# Shaping a nanobody against a Thermus DUF3234 protein

The target is a DUF3234 domain-containing protein from Thermus.

Target sequence: MAPDLSGTWYVLEGDPGEHLVVEALGERLSGIWTSRELAEAFLAHHPHLGMRVSALESRALKEAYLRALGMLQVEAVMVDYRPGTHRAQVARVKDLLEEVRRA

Starting nanobody: QVQLQESGGGLVQAGGSLRLSCAASGTIGSIDIMGWYRQAPGKERELVASIKSGGNTYYADSVKGRFTISRDNAKNTVYLQMNSLKPEDTAVYYCAVLVRSRGSRGALYLYWGQGTQVTVSS

Predicted starting complex, target first:
């Protein structure tokens, strides 16, 4: 079942142009959370990141984020990722960009 | 759901060999990437090796030439052949997979196993 990402996206940002990047299985990934609470919970587990939760409420903001990830060679995101779990839902940046532009 | 079953860990003397296996089962449509991580006491988890469905492989510099990753697509199983083992290879080894689930939407998931202990004695 594909994730429901039609609402507001919550993402982690640091200084301008700085986004969360993690590596899994040789892939570079960032994160999208479907609620501020989930994103804040992730930050609480990683208190030294120096990032904040940003809300992406518009298609323009979502598209800008996805294009910024592409510039960082990040091709996928984990959705609603919770540290310590045995699985994470993943979405491809390319697929999300198509959905955002179509909607 | 997908479940991962790791096996093949154990105690071995330096210079010895072990072969790890990880079988994926459940609602699997396709497996894009399979791989192995390890975590030694007091160290961060590191990617050891991975293999994509097309056969492309990655190896950490510390294991190149000694470890070989392979996969059996019919069994949804990944193997890590570990030769010329050193005490510094001692760690818990974790299987991980990137899986597209079976179904009309084909959701993509990253799964991690519970780990298997490898101990290399000097």
């Amino acid at each position: 079942m594909a994730p429901d990402l039609s609402g507001t996206w919550y993402v982690l940002e640091g200084d301008p142009g700085e986004h969360l990047v993690v590596e899994a299985l040789g892939e570079r990934l960032s994160g999208i959370w479907t609620s501020r609470e989930l994103a804040e919970a992730f930050l609480a587990h990683h208190p030294h990141l120096g990032m904040r939760v940003s809300a992406l409420e518009s298609r323009a903001l979502k598209e800008a984020y996805l294009r910024a990830l592409g510039m960082l060679q990040v091709e996928a995101v984990m959705v609603d990722y919770r540290p310590g779990t045995h699985r994470a839902q993943v979405a491809r940046v390319k697929d999300l960009l198509e959905e955002v532009r179509r909607a | 759901q997908v479940q991962l079953q790791e096996s093949g860990g154990g105690l071995v003397q330096a210079g010895g060999s072990l072969r790890l296996s990880c079988a994926a089962s459940g609602t699997i449509g396709s497996i894009d990437i399979m791989g192995w991580y390890r975590q030694a006491p007091g160290k961060e988890r590191e990617l050891v090796a991975s293999i994509k469905s097309g056969g492309n492989t990655y190896y950490a510099d510390s294991v190149k030439g000694r470890f070989t990753i392979s996969r059996d697509n019919a069994k949804n199983t990944v193997y890590l052949q570990m030769n010329s083992l050193k005490p510094e290879d001692t760690a818990v080894y974790y299987c991980a997979v990137l899986v597209r689930s079976r179904g009309s939407r084909g959701a993509l998931y990253l799964y991690w196993g519970q780990g298997t202990q490898v101990t290399v004695s000097s």

The site consists mainly of two stretches of strand and loop, target residues 23–27 and 85–92. Numbering is sequential along each chain and follows no antibody scheme. The structures and binding effects here are all predictions, and none of these nanobodies has been made or tested.

Each round mutates the template, meaning the best design so far. Mutations carry forward only when the variant comes out ahead of it.

## CDR3 and CDR2 beside the site

Round 1 makes L98A in the binder's CDR3, and predicted affinity decreases sharply. The leucine rests against target V90, whereas the alanine variant cannot be placed reliably on the target. Shortening the side chain probably removes hydrophobic support for the interface or the loop.

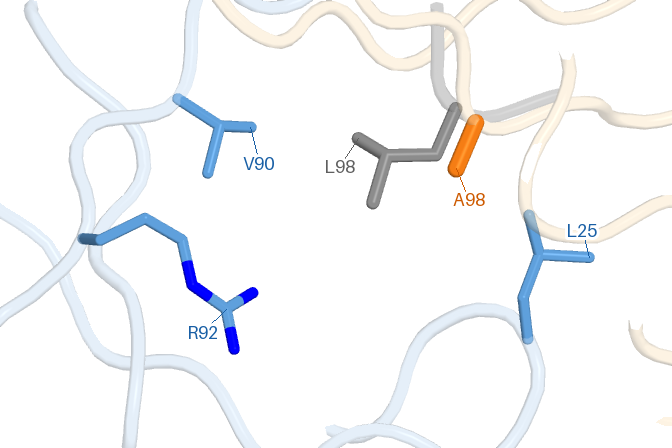
L98A near target L25, V90 and R92, with the old side chain in gray, the new one in orange and target residues in blue. The close-ups each come from a single predicted structure, whose polar contacts are dashed; only those that persist from model to model count as bonds in the text.

Round 2 tries S50G in CDR2, and the modelled interaction is essentially unchanged. Serine only grazes target L25, and glycine makes no lasting contact. Binder Y37 gains contact with target A24, but the template keeps its serine.

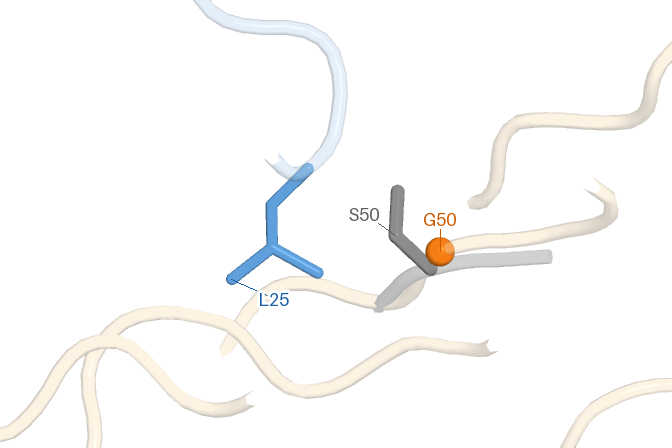
S50G beside target L25.

In round 3, G106N in CDR3 comes out ahead in the prediction and enters the template. Neither residue touches the target consistently, but binder L110 now leans on target V90. Replacing a flexible glycine may help indirectly by steadying the loop.

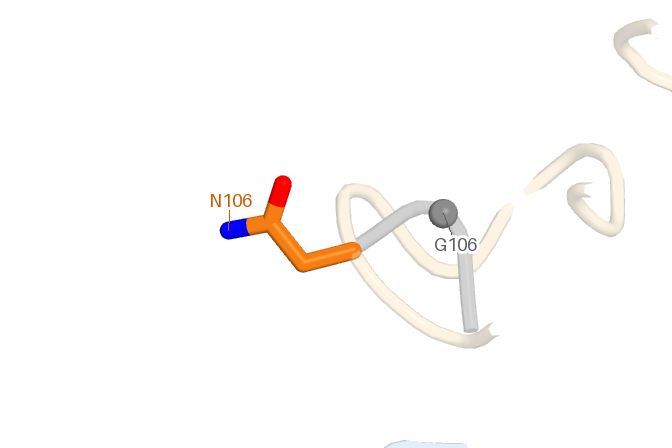
G106N, with no target residue close enough to draw.

## The surface around target L25

Round 4 combines I33W in CDR1 with Y109L and L110K in CDR3, and the modelled interaction gets weaker. In the template, binder I33 covers target L25 and E27, binder Y109 lies against target R87 and Q89, and binder L110 meets target A24, L25 and V90.

The variant docks differently. Its W33 meets target H48, its L109 forms backbone hydrogen bonds with target V21 and E23, and its K110 forms a salt bridge with target E23. The original hydrophobic patch may tolerate the added bulk and charge poorly, though no single mutation can be blamed.

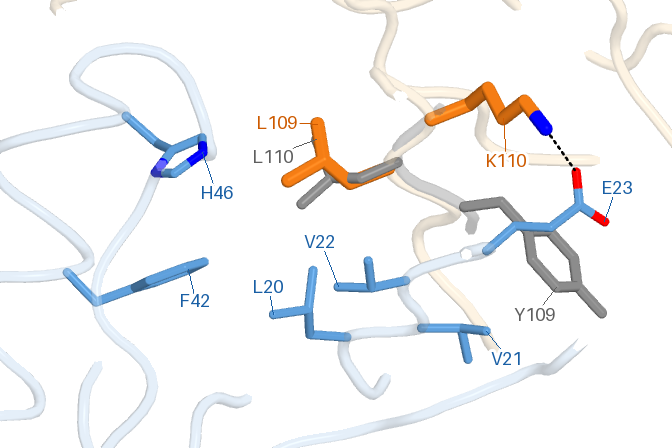
L110K and Y109L with target residues including V21, E23 and H46.

Round 5 introduces L110N alone, which falls far behind in the prediction. Besides its nonpolar contacts, the leucine forms a backbone hydrogen bond with target A88. With asparagine, no dependable binding arrangement emerges. The two side chains are similar in size, suggesting that a polar amide is ill suited to this patch.

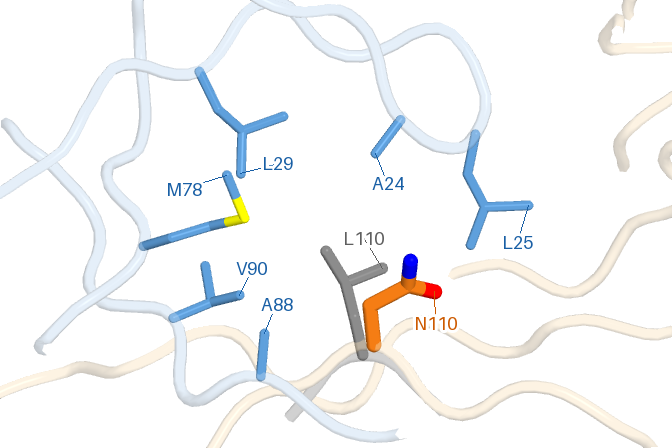
L110N among target A24, L25, L29, M78, A88 and V90.

With A96P at the base of CDR3 in round 6, predicted affinity decreases steeply. Alanine sits against target L25, while the proline variant finds no convincing position on the target. Proline lacks a backbone NH and may distort the strand leading into the loop.

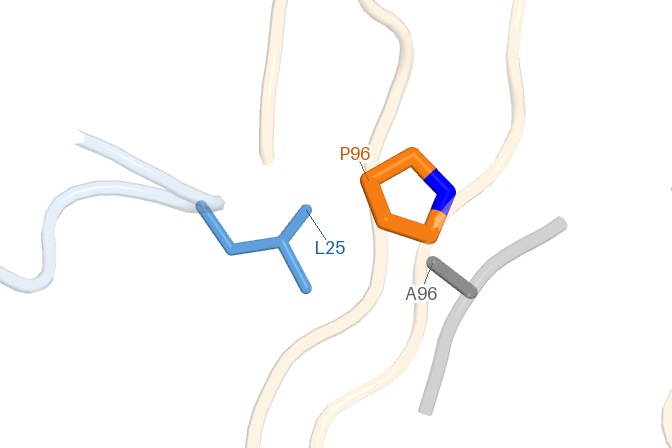
A96P next to target L25.

## The CDR1 and CDR3 loops

Round 7 places G29F in CDR1, and predicted affinity increases, so the template takes it on. Neither glycine nor phenylalanine holds a steady contact with the target, and the contacts leave this gain unexplained.

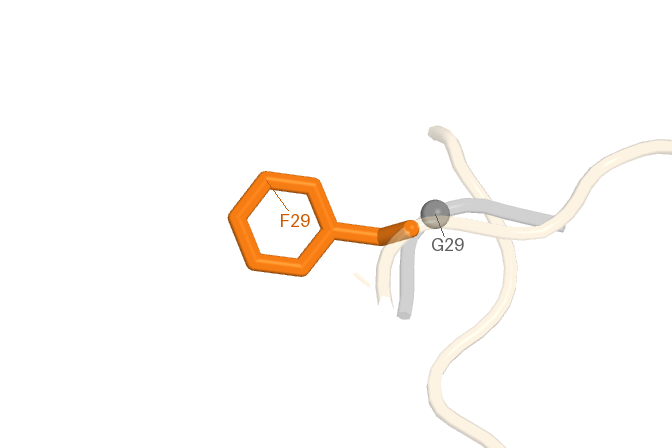
G29F, with no target residue within drawing distance.

Round 8, R105K in CDR3, finishes about level in the prediction and is not kept. Both side chains are positive and only brush target A2. Binder L98 sits more closely against target V90 in the variant, without evident benefit.

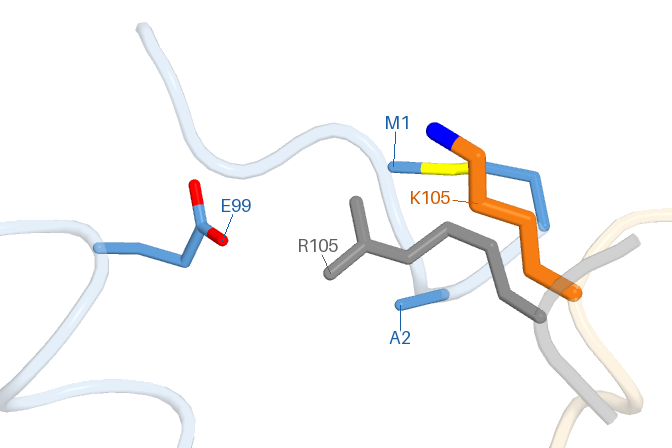
R105K with target M1, A2 and E99.

Round 9 tests L98P, and the modelled interaction gets much weaker. In this template the leucine only skims target L25, V90 and R92, yet proline leaves the binding position uncertain. Taken with L98A, this suggests that leucine helps shape CDR3 beyond its direct contacts.

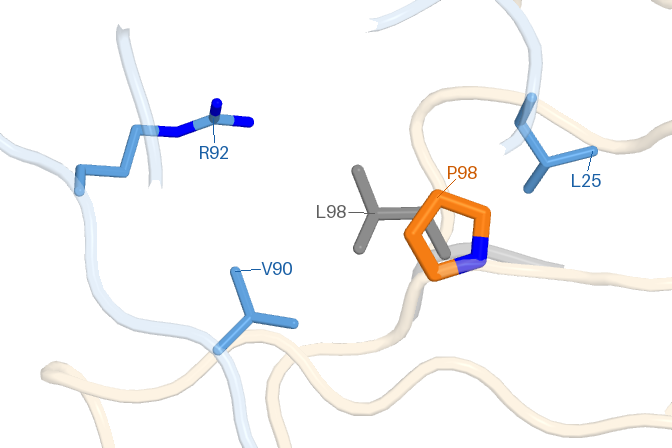
L98P near target L25, V90 and R92.

## Side chains facing target L25 and E27

In round 10, I33L comes out far behind in the prediction. Leucine touches target L25 and E27 just as isoleucine does. Elsewhere, binder S50 settles against target L25 while binder L110 loses target V90. These modest shifts hardly explain so large a loss, although isoleucine's branching near the backbone may give a more exact fit.

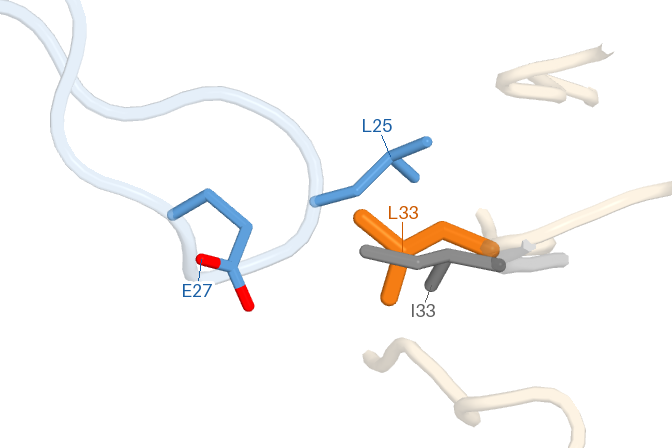
I33L against target L25 and E27.

Round 11 puts I33P at the same position, and predicted affinity decreases. Proline retains target L25 but no longer reaches E27. The salt bridge from binder D32 to target R92 also disappears, as does the contact of binder L110 with target A24. The constrained ring plausibly shifts CDR1 and its neighbours.

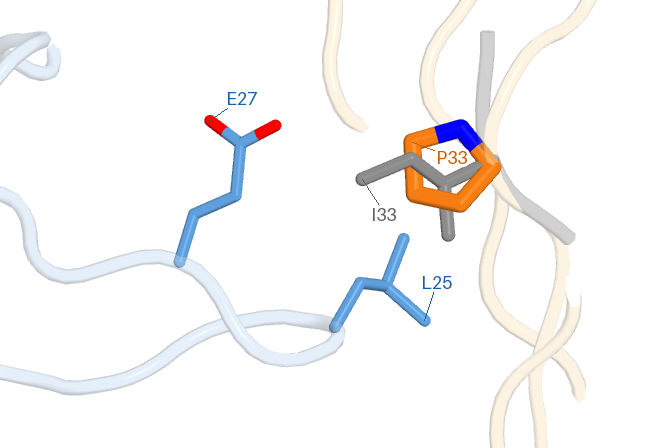
I33P with target L25 and E27.

Round 12 brings L110W, and the modelled interaction becomes far weaker. Leucine here contacts target A24, L25, M78 and V90. Tryptophan keeps the backbone bond to target A88, but trades target M78 for E27 and L29. The large ring probably fits poorly despite its wider reach. Alongside L110N, this points to a need for both suitable size and nonpolar character.

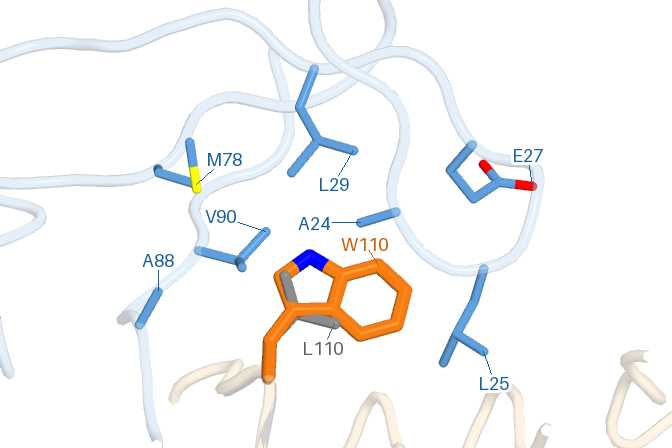
L110W among target A24, L25, E27, L29, M78, A88 and V90.

## The target strand from R87 to R92 and the outer loops

Round 13 pairs D32E in CDR1 with Y111V in CDR3. The modelled interaction gets stronger, and both mutations carry forward. Glutamate preserves aspartate's salt bridge to target R92 with a longer side chain. Tyrosine lies against target R87, whereas valine only grazes target H86 and R87.

Binder Q1 now rests on target R87, while binder Y37 loses a hydrogen bond to target E23 and binder W112 loses contact with target A88. Better salt-bridge geometry or extra room beside target R87 could help, but the two mutations' effects cannot be separated.

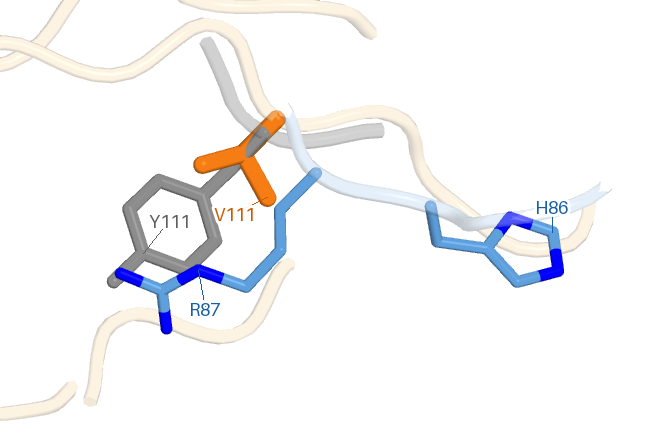
Y111V beside target H86 and R87.

After S104V in round 14, predicted affinity stays about the same, and the template is retained. This CDR3 position makes no stable target contact with either side chain. Binder Q1 stops resting on target R87, suggesting that this contact matters little by itself.

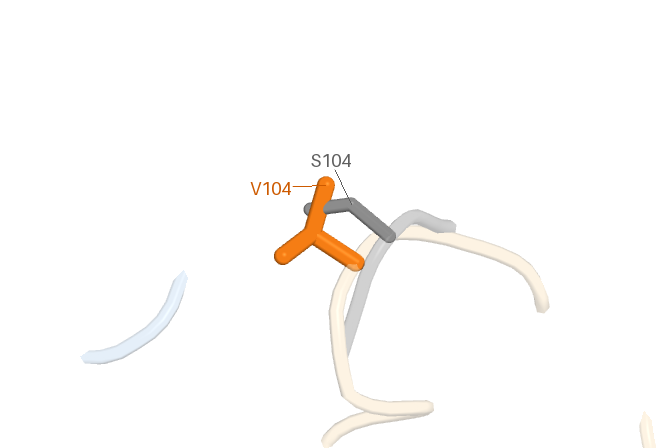
S104V, with no target residue near enough to show.

Round 15 joins G54R and T57I in CDR2 with R100E in CDR3. The variant comes out ahead in the prediction and becomes the template. None of the new side chains contacts the target steadily, nor do the old ones at 54 and 57. Binder R100, however, sits near target R92, another positive charge. Relieving that repulsion is a plausible explanation, although R100E is not tested alone.

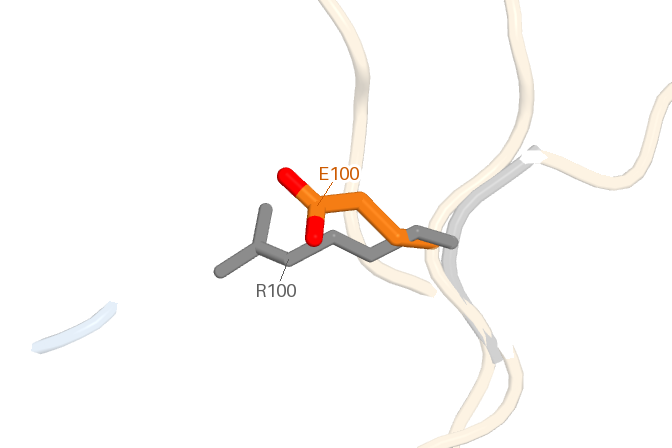
R100E, with no target residue in drawing range.

## The contacts at target L25 and V90

Round 16 combines I33L with A96I, and predicted affinity decreases greatly. Both positions still touch target L25, and binder L33 still reaches target E27. Binder Y37 and W112 gain contacts, while binder V2 loses a backbone hydrogen bond to target R87. Because I33L is already costly alone, the effect of A96I remains unclear.

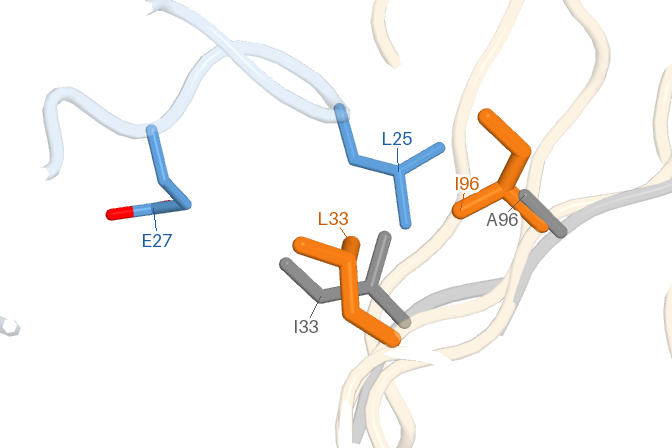
I33L and A96I with target L25 and E27.

Round 17 makes S50D, A96V and L108I, and the modelled interaction gets much weaker. Binder D50 brushes target L25 and G26, and binder V96 stays against target L25. Like leucine, binder I108 lies on target V90 and R92 and keeps the backbone bond to V90. Binder G113, however, loses its hydrogen bond to target H86. A charge or extra bulk beside target L25 could be responsible, but the contacts single out no mutation.

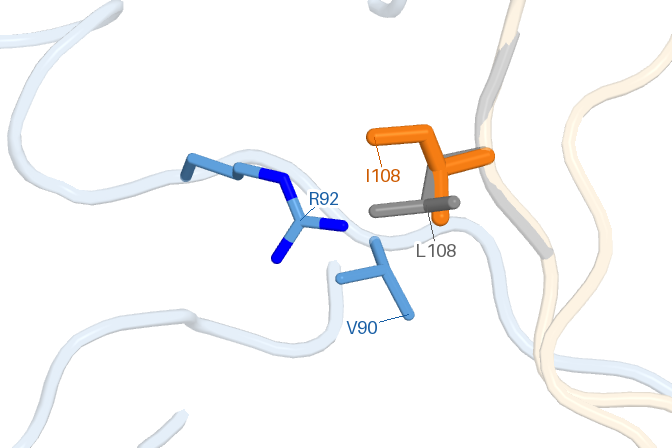
L108I beside target V90 and R92.

## What this target wants from a binder

The best design is the round 15 template, carrying G29F, D32E, G54R, T57I, R100E, G106N and Y111V. Its predicted affinity is far higher than that of the starting nanobody, and its interface is modelled with confidence.

Final sequence: QVQLQESGGGLVQAGGSLRLSCAASGTIFSIEIMGWYRQAPGKERELVASIKSRGNIYYADSVKGRFTISRDNAKNTVYLQMNSLKPEDTAVYYCAVLVESRGSRNALYLVWGQGTQVTVSS

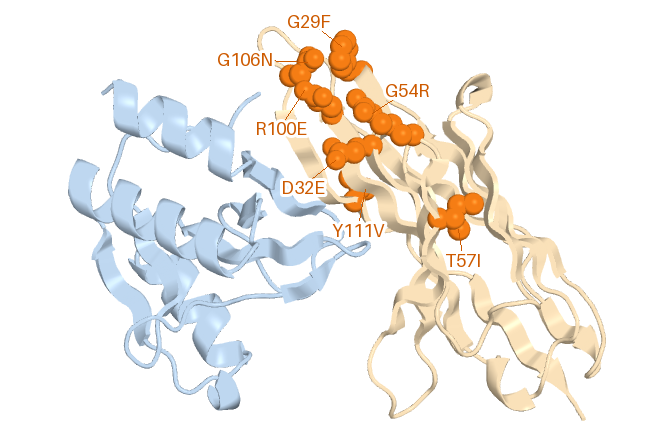
The whole final complex, with the target in pale blue, the binder in pale orange and side chains that differ from the start as orange spheres.

The predictions favor a closely fitted hydrophobic surround for target L25, supplied by binder I33, Y37, L47, A96 and L110. They prefer isoleucine at 33 and leucine at 98 and 110. Alanine is the safest choice at 96, although valine and isoleucine appear there only alongside other mutations. Binder L108, L110 and W112 pair backbone to backbone with target V90, A88 and H86, an arrangement worth preserving.

Around this core, the predictions favor complementary charges: binder K52 opposite target E27, an acidic residue at binder position 32 opposite target R92, and probably no positive charge at binder position 100. The predicted gains come from the rim and from loop positions without steady target contact. The changes to avoid in the binder are proline at 33, 96 or 98, leucine at 33, alanine at 98, and a polar or oversized side chain at 110.